# Side-chain substitutions in a nanobody against oxidase ustYa

The target was oxidase ustYa from Agaricomycetes, possibly a single domain of it: MSIHDVLTKHGMFIFVLFNILLTSWRLGNAFLPSQFRRNLNGESSRPYSYLGDDYPLDYPLGDLDAVAMTLQESVHFTLNGSDPVVTAEWESIAAHPDGFGRTRLGPDHRLFVMTFYHQLHCIWKFQQALVDRNDPTASEHHVQHCLNYLRQTFMCEAADSVEEGDFMTRDFEQDRIGDTLVCRDWGKVYDVLDEAYAGWEQWSKKWN

The starting nanobody, numbered sequentially rather than by an antibody scheme, was: EVQLVESGGGLVQAGGSLRLSCVASGISVRSNPLAWYRQPPGNERDWVATIFGSYITYADSVKGRFTVSRDNAKNTLYLQMNSLEPEDTATYYCWDMFDDIWGQGTLVTVSS

Backbone model:
């Protein structure tokens, strides 16, 4: 048996083993989920591309301070649709921030919508429907969508604040001051979205 | 499909008046935030006015001279322009801010 025959046999064997190992390594990498790759690198180690599913589930607000809100039966935001002050109050919850809950993220200015704004828009639509059942902007289909959206997003949040007593027996007309909640500083969300819209508007002017 | 069609532009002498119309389809002028913009020849678009429900705002350069209004039954937005000056010469556009849809524009020329 020549030395060439031995080297050829061992070379073939090593080559076959190398290909098996390379194939196994490639298959292992191919089946690693994209979520697992992000975990290995950490979210803070690279920015999002905003292509396909590569975007954060939450808007990148940073840390928000806590603020207190005492719930109360306000004399504002009533159902008196003939009062122009009441109409303006309700419209104000949808008139802000600039961009109307739409925001653009990433290098291609990909469009996203904030759930915070969408919820407020839905409540405004309910008020419109209660004031005028024939309002074309608050159609039955639109109101049904808003009911489902709010139900699901409230369940998603699963707010865990406690309230004293039983709300089913409370006389809200006489006892108008409710519990105090600890909230995220939602006013800063408006500031952030106003700034984002101003930036997109300048970009849009330049390139349109 | 959302469409906006402006009309009412033309040639007018300084000091004169014009009323522009923007007829909307596919949206409601009652509820959508709408704006008037203008583009002077060779320049960028300038904001003129915005209307959303009962909120109406104007650029300082037109405040007191221009008035925005709407007719919900005709689904039409209006821009009443009074005391026109040569600097008001531009193509005027209406903009549906919710859907990011622009009209084709209508040319206003103010002669001295």
């Amino acid at each position: 048996m020549s030395i060439h025959d031995v080297l050829t046999k061992h070379g073939m064997f090593i080559f076959v083993l190398f290909n098996i190992l390379l194939t196994s390594w490639r298959l292992g990498n191919a089946f690693l989920p994209s979520q697992f790759r992000r975990n290995l690198n950490g979210e803070s180690s690279r920015p999002y591309s905003y292509l396909g599913d590569d975007y954060p589930l939450d808007y990148p607000l940073g840390d928000l301070d806590a603020v207190a809100m005492t719930l109360q039966e306000s004399v504002h935001f009533t159902l008196n649709g003939s009062d122009p002050v009441v109409t303006a109050e309700w419209e104000s919850i949808a008139a802000h921030p600039d961009g109307f809950g739409r925001t653009r993220l990433g290098p291609d200015h990909r469009l996203f919508v904030m759930t915070f704004y969408h919820q407020l828009h839905c409540i405004w639509k309910f008020q419109q429907a209660l004031v005028d059942r024939n309002d074309p902007t608050a159609s039955e289909h639109h109101v049904q969508h808003c009911l489902n959206y709010l139900r699901q997003t409230f369940m998603c949040e699963a707010a865990d604040s406690v309230e004293e007593g039983d709300f089913m027996t409370r006389d809200f007309e006489q006892d108008r001051i409710g519990d105090t909640l600890v909230c995220r500083d939602w006013g800063k969300v408006y500031d952030v979205l106003d700034e984002a819209y101003a930036g997109w508007e300048q970009w849009s002017k330049k390139w349109n | 499909e959302v469409q906006l069609v402006e009309s009412g532009g033309g040639l007018v002498q300084a000091g004169g008046s014009l009323r522009l119309s923007c007829v909307a389809s596919g949206i409601s002028v009652r509820s959508n935030p709408l704006a008037w913009y203008r583009q002077p020849p060779g320049n960028e678009r300038d904001w003129v006015a915005t209307i959303f429900g009962s909120y109406i705002t104007y650029a300082d350069s037109v405040k007191g001279r221009f008035t925005v209004s709407r007719d919900n039954a005709k689904n039409t937005l209006y821009l009443q322009m009074n005391s026109l000056e040569p600097e008001d010469t531009a193509t005027y556009y209406c903009w549906d801010m919710f859907d990011d849809i622009w009209g084709q524009g209508t040319l206003v020329t103010v002669s001295s």

All structures and effects on binding described here were computed, not measured.

## 1. F52→L

The first mutant changed binder F52 in CDR2, whose ring rested against target A94, A95, F100 and W124. Under F52→L, predicted affinity for the target went down, and the starting design remained the incumbent.

The mutant could not be placed reliably on the target. Leucine is hydrophobic too, but it probably covered this nonpolar patch less well than a broad, flat ring.

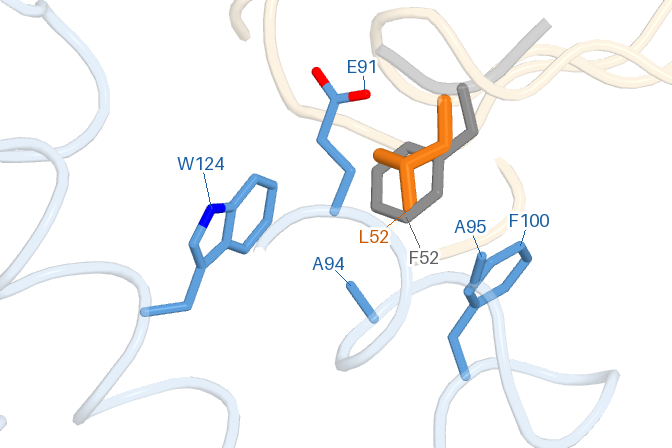
F52→L, with the old side chain in gray, the new one in orange, and target E91, A94, A95, F100 and W124 in blue. Each close-up shows one of several predicted models, with close polar atoms joined by dashes; the text follows the consensus of the predictions, so the two can differ.

## 2. P33→L

Binder P33 in CDR1 lay against target F100. With P33→L, the modelled association seemed to deteriorate, so proline stayed.

The mutant's position was too uncertain for its contacts to be read. Proline is compact and restricts the backbone, and leucine may have disturbed either the fit or the loop's shape.

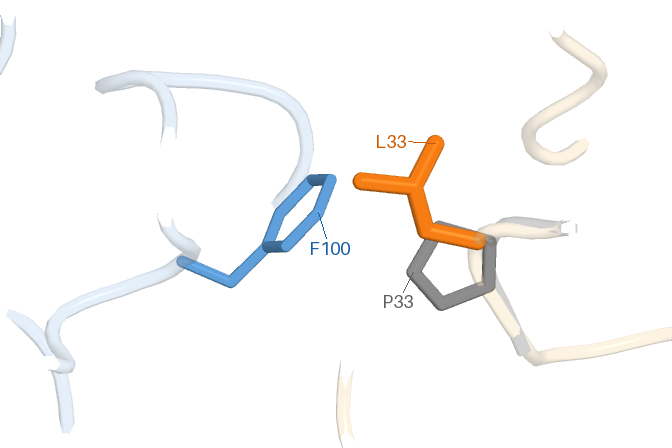
P33→L, overlaid on the earlier design's pose, beside target F100.

## 3. S54→R

Binder S54 in CDR2 hydrogen-bonded to target E91 through both backbone and side chain. Against the incumbent, the predicted binding outcome for S54→R was a loss, and serine was kept.

No trustworthy arrangement of the complex emerged. Arginine can pair with glutamate, but its long side chain probably could not reproduce serine's close-range hydrogen bonding.

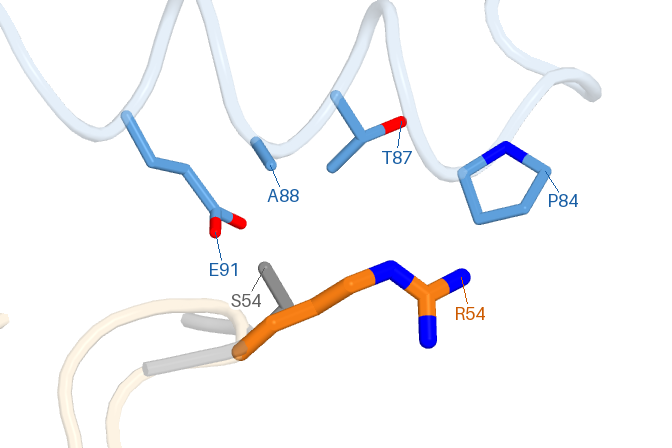
S54→R with target P84, T87, A88 and E91.

## 4. F98→W

Binder F98 in CDR3 contacted target F100 and R102. The F98→W mutant showed better predicted binding and became the incumbent.

Tryptophan lay against target R102 and H121. Its larger ring plausibly offered more surface to the arginine, whose positive charge interacts favorably with aromatic faces.

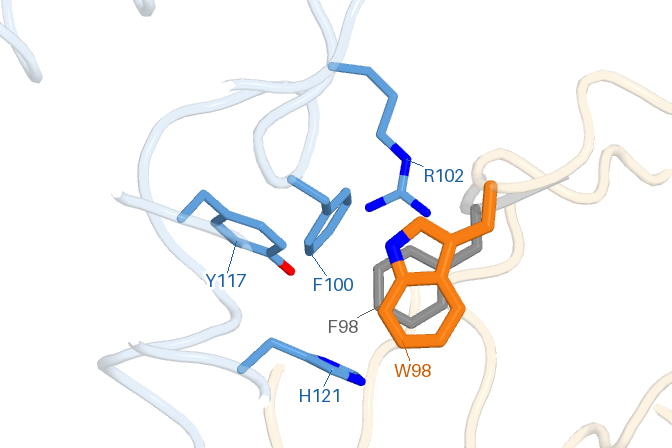
F98→W with target F100, R102, Y117 and H121.

## 5. W98→Y

Binder W98, now touching target R102 and H121, was next replaced by tyrosine. Under W98→Y, computed affinity fell, so tryptophan was carried forward.

The mutant had no dependable pose. Since phenylalanine and tyrosine both fared worse than tryptophan, the size or chemistry of the indole probably mattered beyond aromaticity alone.

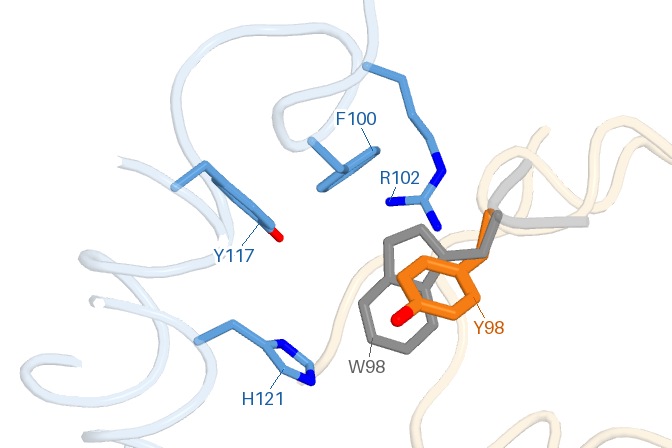
W98→Y with target F100, R102, Y117 and H121.

## 6. G53→Y

Binder G53 in CDR2 only grazed target E91. With G53→Y, the modelled association seemed to improve, and Y53 joined W98 in the incumbent.

The new ring settled against target E91 and W124. Elsewhere, binder R30 gained contact with target P136, while binder W98 lost target H121. Tyrosine probably filled space that glycine, lacking a side chain, had left empty.

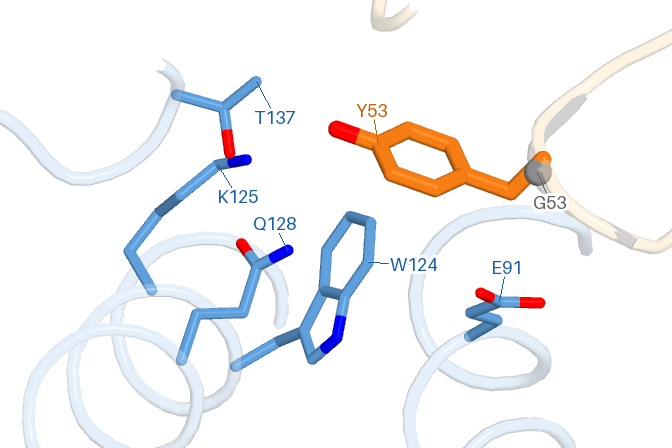
G53→Y with target E91, W124, K125, Q128 and T137.

## 7. F52→L

Leucine was tried again at binder position 52, now beside Y53, where phenylalanine still touched target A94, A95, F100 and W124. Relative to the incumbent, the predicted outcome for F52→L was a large loss, and F52 stayed.

Again the complex could not be modelled with confidence. The neighboring tyrosine apparently could not stand in for the missing ring.

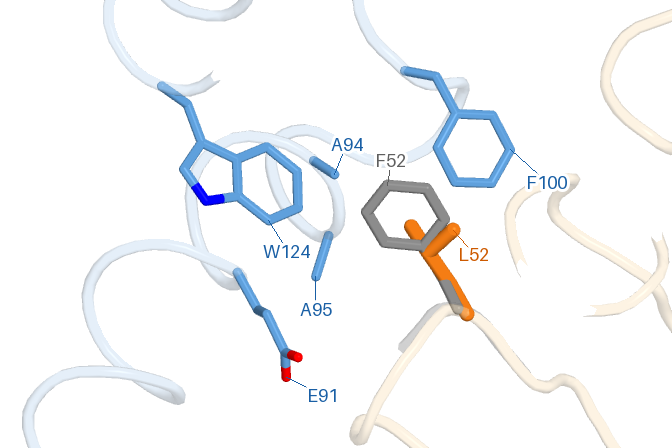
F52→L with target E91, A94, A95, F100 and W124.

## 8. M97→P

Binder M97 in CDR3 leaned on target F100. The M97→P mutant showed far better predicted binding and became the incumbent, retaining Y53 and W98.

Proline touched both target F100 and W200. In the binder's framework, Y37 gained packing against target E201 and K205, and R45 against K205. Binder S31 lost contact with target T137, as did binder F52 with target W124. Proline may have held CDR3 in a shape that seated the framework more closely, which would explain effects so far from the substitution.

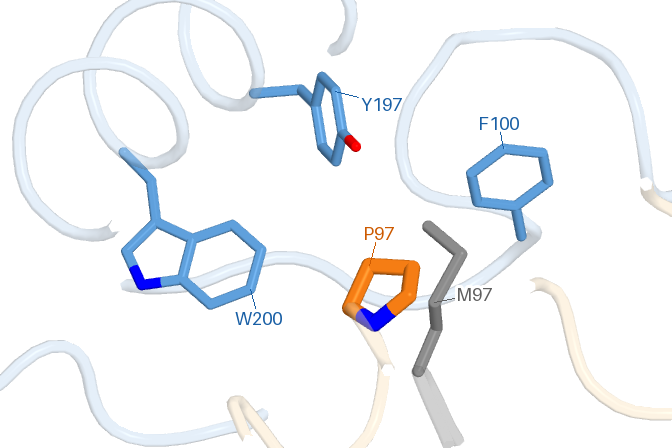
M97→P with target F100, Y197 and W200.

## 9. R30→Y

Binder R30 in CDR1 formed a salt bridge with target D135 and touched P136. Under R30→Y, predicted affinity held about steady, and the incumbent kept arginine.

Tyrosine merely brushed target E91. The lost salt bridge had apparently contributed little, as is common where water competes for charged groups.

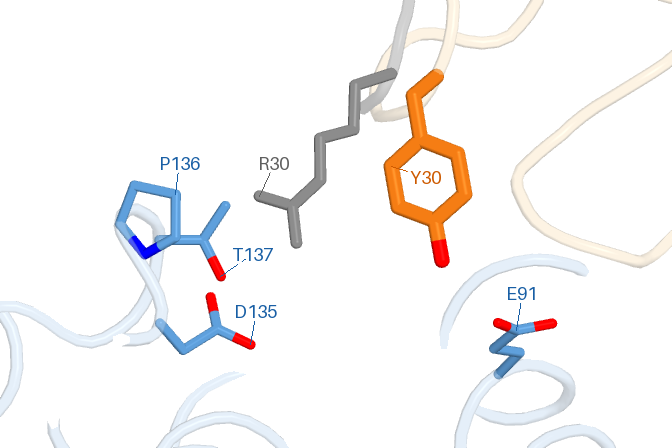
R30→Y with target E91, D135, P136 and T137.

## 10. D100→E

Binder D100 in CDR3 rested on target W200 and hydrogen-bonded to S204 and N208. With D100→E, the modelled association seemed to deteriorate sharply, so aspartate stayed.

Glutamate still touched target W200 and formed a salt bridge with target R104, but gave up aspartate's hydrogen bonds. Binder W98 also lost its backbone hydrogen bond to R104, and binder W102 lost its bond and packing with S204. One extra methylene seems to have disrupted a network worth more than the new charge pair.

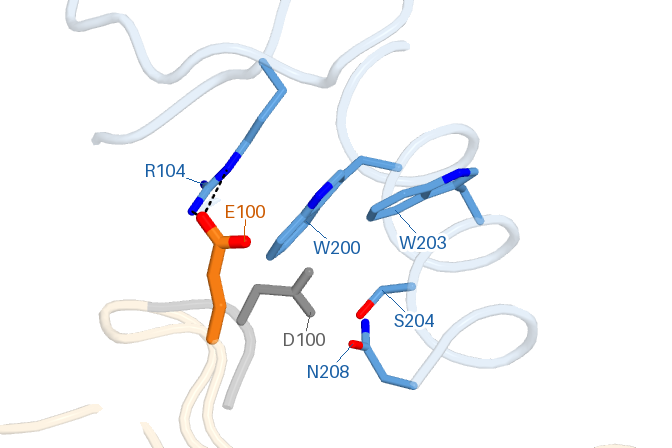
D100→E with target R104, W200, W203, S204 and N208.

## 11. D100→L

Leucine then replaced the same binder aspartate beside target W200, S204 and N208. Compared with the incumbent, the computed binding outcome for D100→L was a heavy loss, and the mutant was dropped.

Leucine lay against target R104 and W200. Binder R45 gained a backbone hydrogen bond to target K205 but stopped packing against it, and binder Y37 lost its packing with E201 and K205. A similarly branched shape was probably insufficient without polar atoms for S204 and N208.

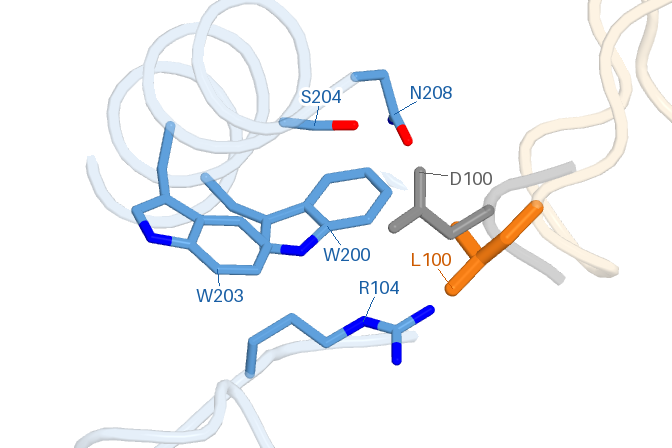
D100→L with target R104, W200, W203, S204 and N208.

## 12. P33→I

Binder P33 still sat against target F100. The P33→I mutant showed much poorer predicted binding, leaving the incumbent unchanged.

Isoleucine also touched target F100, but binder P97 no longer did, and binder W98 lost its hydrogen bond to that residue's backbone. Binder W95 traded target Y197 for S204, and binder R45 gained a backbone hydrogen bond to target K205. Together with the leucine result, this suggested that compact proline let neighboring residues fit around F100.

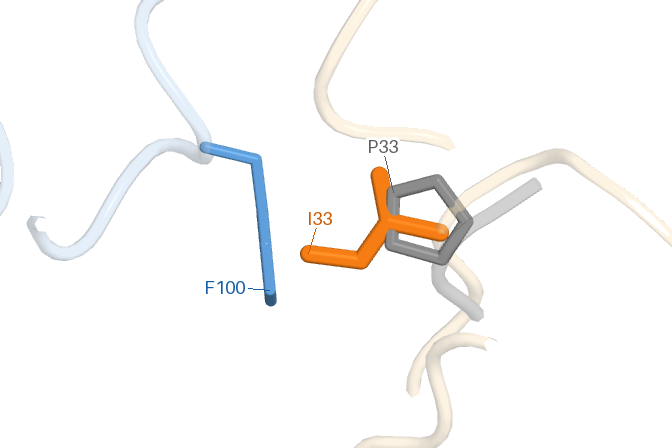
P33→I beside target F100.

## 13. Y55→F

Binder Y55 in CDR2 lay along target A88, E91, S92 and A95 and hydrogen-bonded to the backbone of A88. Under Y55→F, computed affinity was essentially unchanged, and tyrosine stayed.

Phenylalanine kept the packing without the hydrogen bond, so the ring probably did most of the work on this helix.

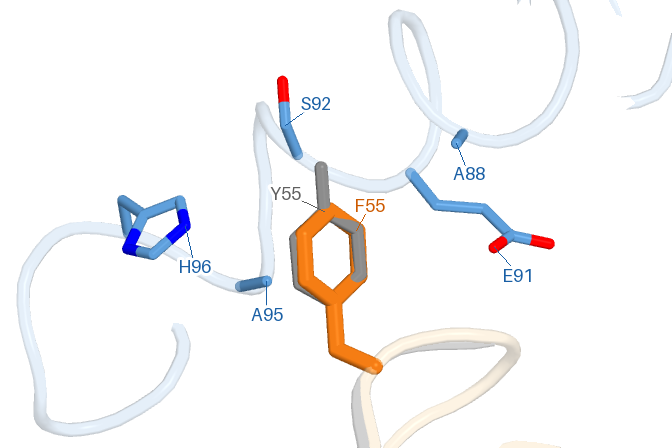
Y55→F with target A88, E91, S92, A95 and H96.

## 14. D100→N

Binder D100, in contact with target W200, S204 and N208, was exchanged for its neutral amide. With D100→N, the modelled association seemed to hold, and the incumbent retained aspartate.

Asparagine preserved the packing and hydrogen bonds, while binder W95 gained a hydrogen bond and packing with target S204. Length and hydrogen bonding therefore appeared to matter more here than negative charge.

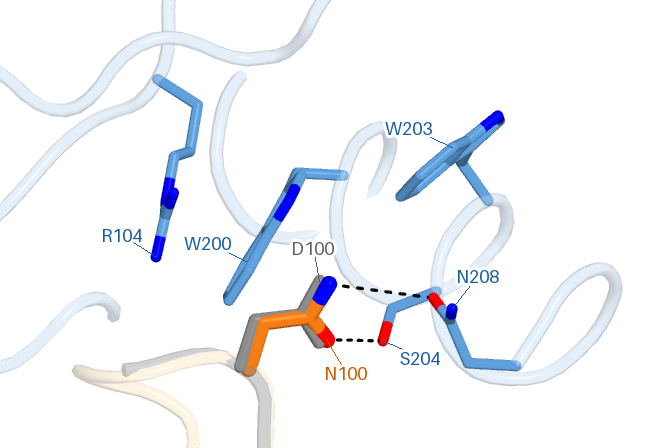
D100→N with target R104, W200, W203, S204 and N208.

## 15. D100→R

Arginine reversed the charge of binder D100 beside target W200, S204 and N208. Against the incumbent, the predicted outcome for D100→R was a loss, so aspartate remained.

Arginine touched target W200 and W203 and hydrogen-bonded to the backbone of target D108. Binder R45 gained a backbone hydrogen bond to target K205, and binder W95 reached target S204. Losing aspartate's hydrogen bonds and placing a positive charge near target R104 probably outweighed these additions. The contacts did not clearly explain why arginine cost less than glutamate or leucine.

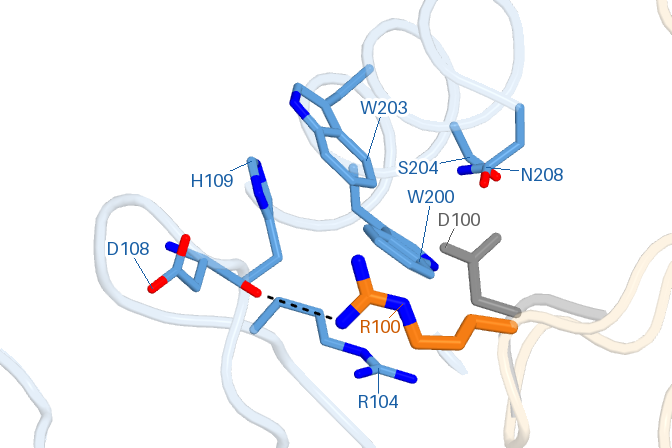
D100→R with target R104, D108, W200, W203, S204 and N208.

## The resulting design and what the target favors

The best design was the mutant from trial 8, carrying G53→Y, M97→P and F98→W: EVQLVESGGGLVQAGGSLRLSCVASGISVRSNPLAWYRQPPGNERDWVATIFYSYITYADSVKGRFTVSRDNAKNTLYLQMNSLEPEDTATYYCWDPWDDIWGQGTLVTVSS

It was predicted to bind far better than the starting nanobody, and its interface was modelled with confidence.

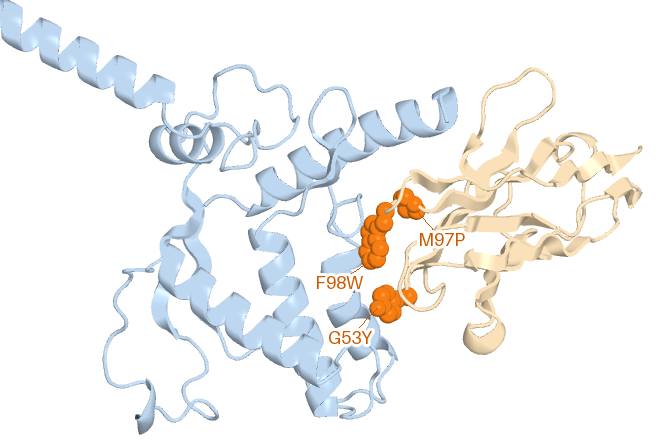
The whole final complex, with the target in pale blue, the binder in pale orange and the substituted side chains as orange spheres.

The predictions favored a binder that surrounded target F100 with rings: prolines at binder positions 33 and 97, phenylalanine at 52 and tryptophan at 98. In the final complex, that tryptophan also lay against target R102 and hydrogen-bonded to the backbones of target G99 and F100.

Around target E91, they favored binder Y53, a small hydrogen-bonding serine at 54 and an aromatic ring at 55. Near target W200, S204 and N208, they favored short, polar aspartate or asparagine at binder position 100, with binder Y37, R45, W95 and W102 contacting the same end of the target.

The salt bridge of binder R30 and the hydroxyl of binder Y55 appeared dispensable. On the binder, the predictions argued against leucine at 52, branched aliphatic residues at 33, smaller rings at 98, arginine at 54, and longer or nonpolar side chains at 100.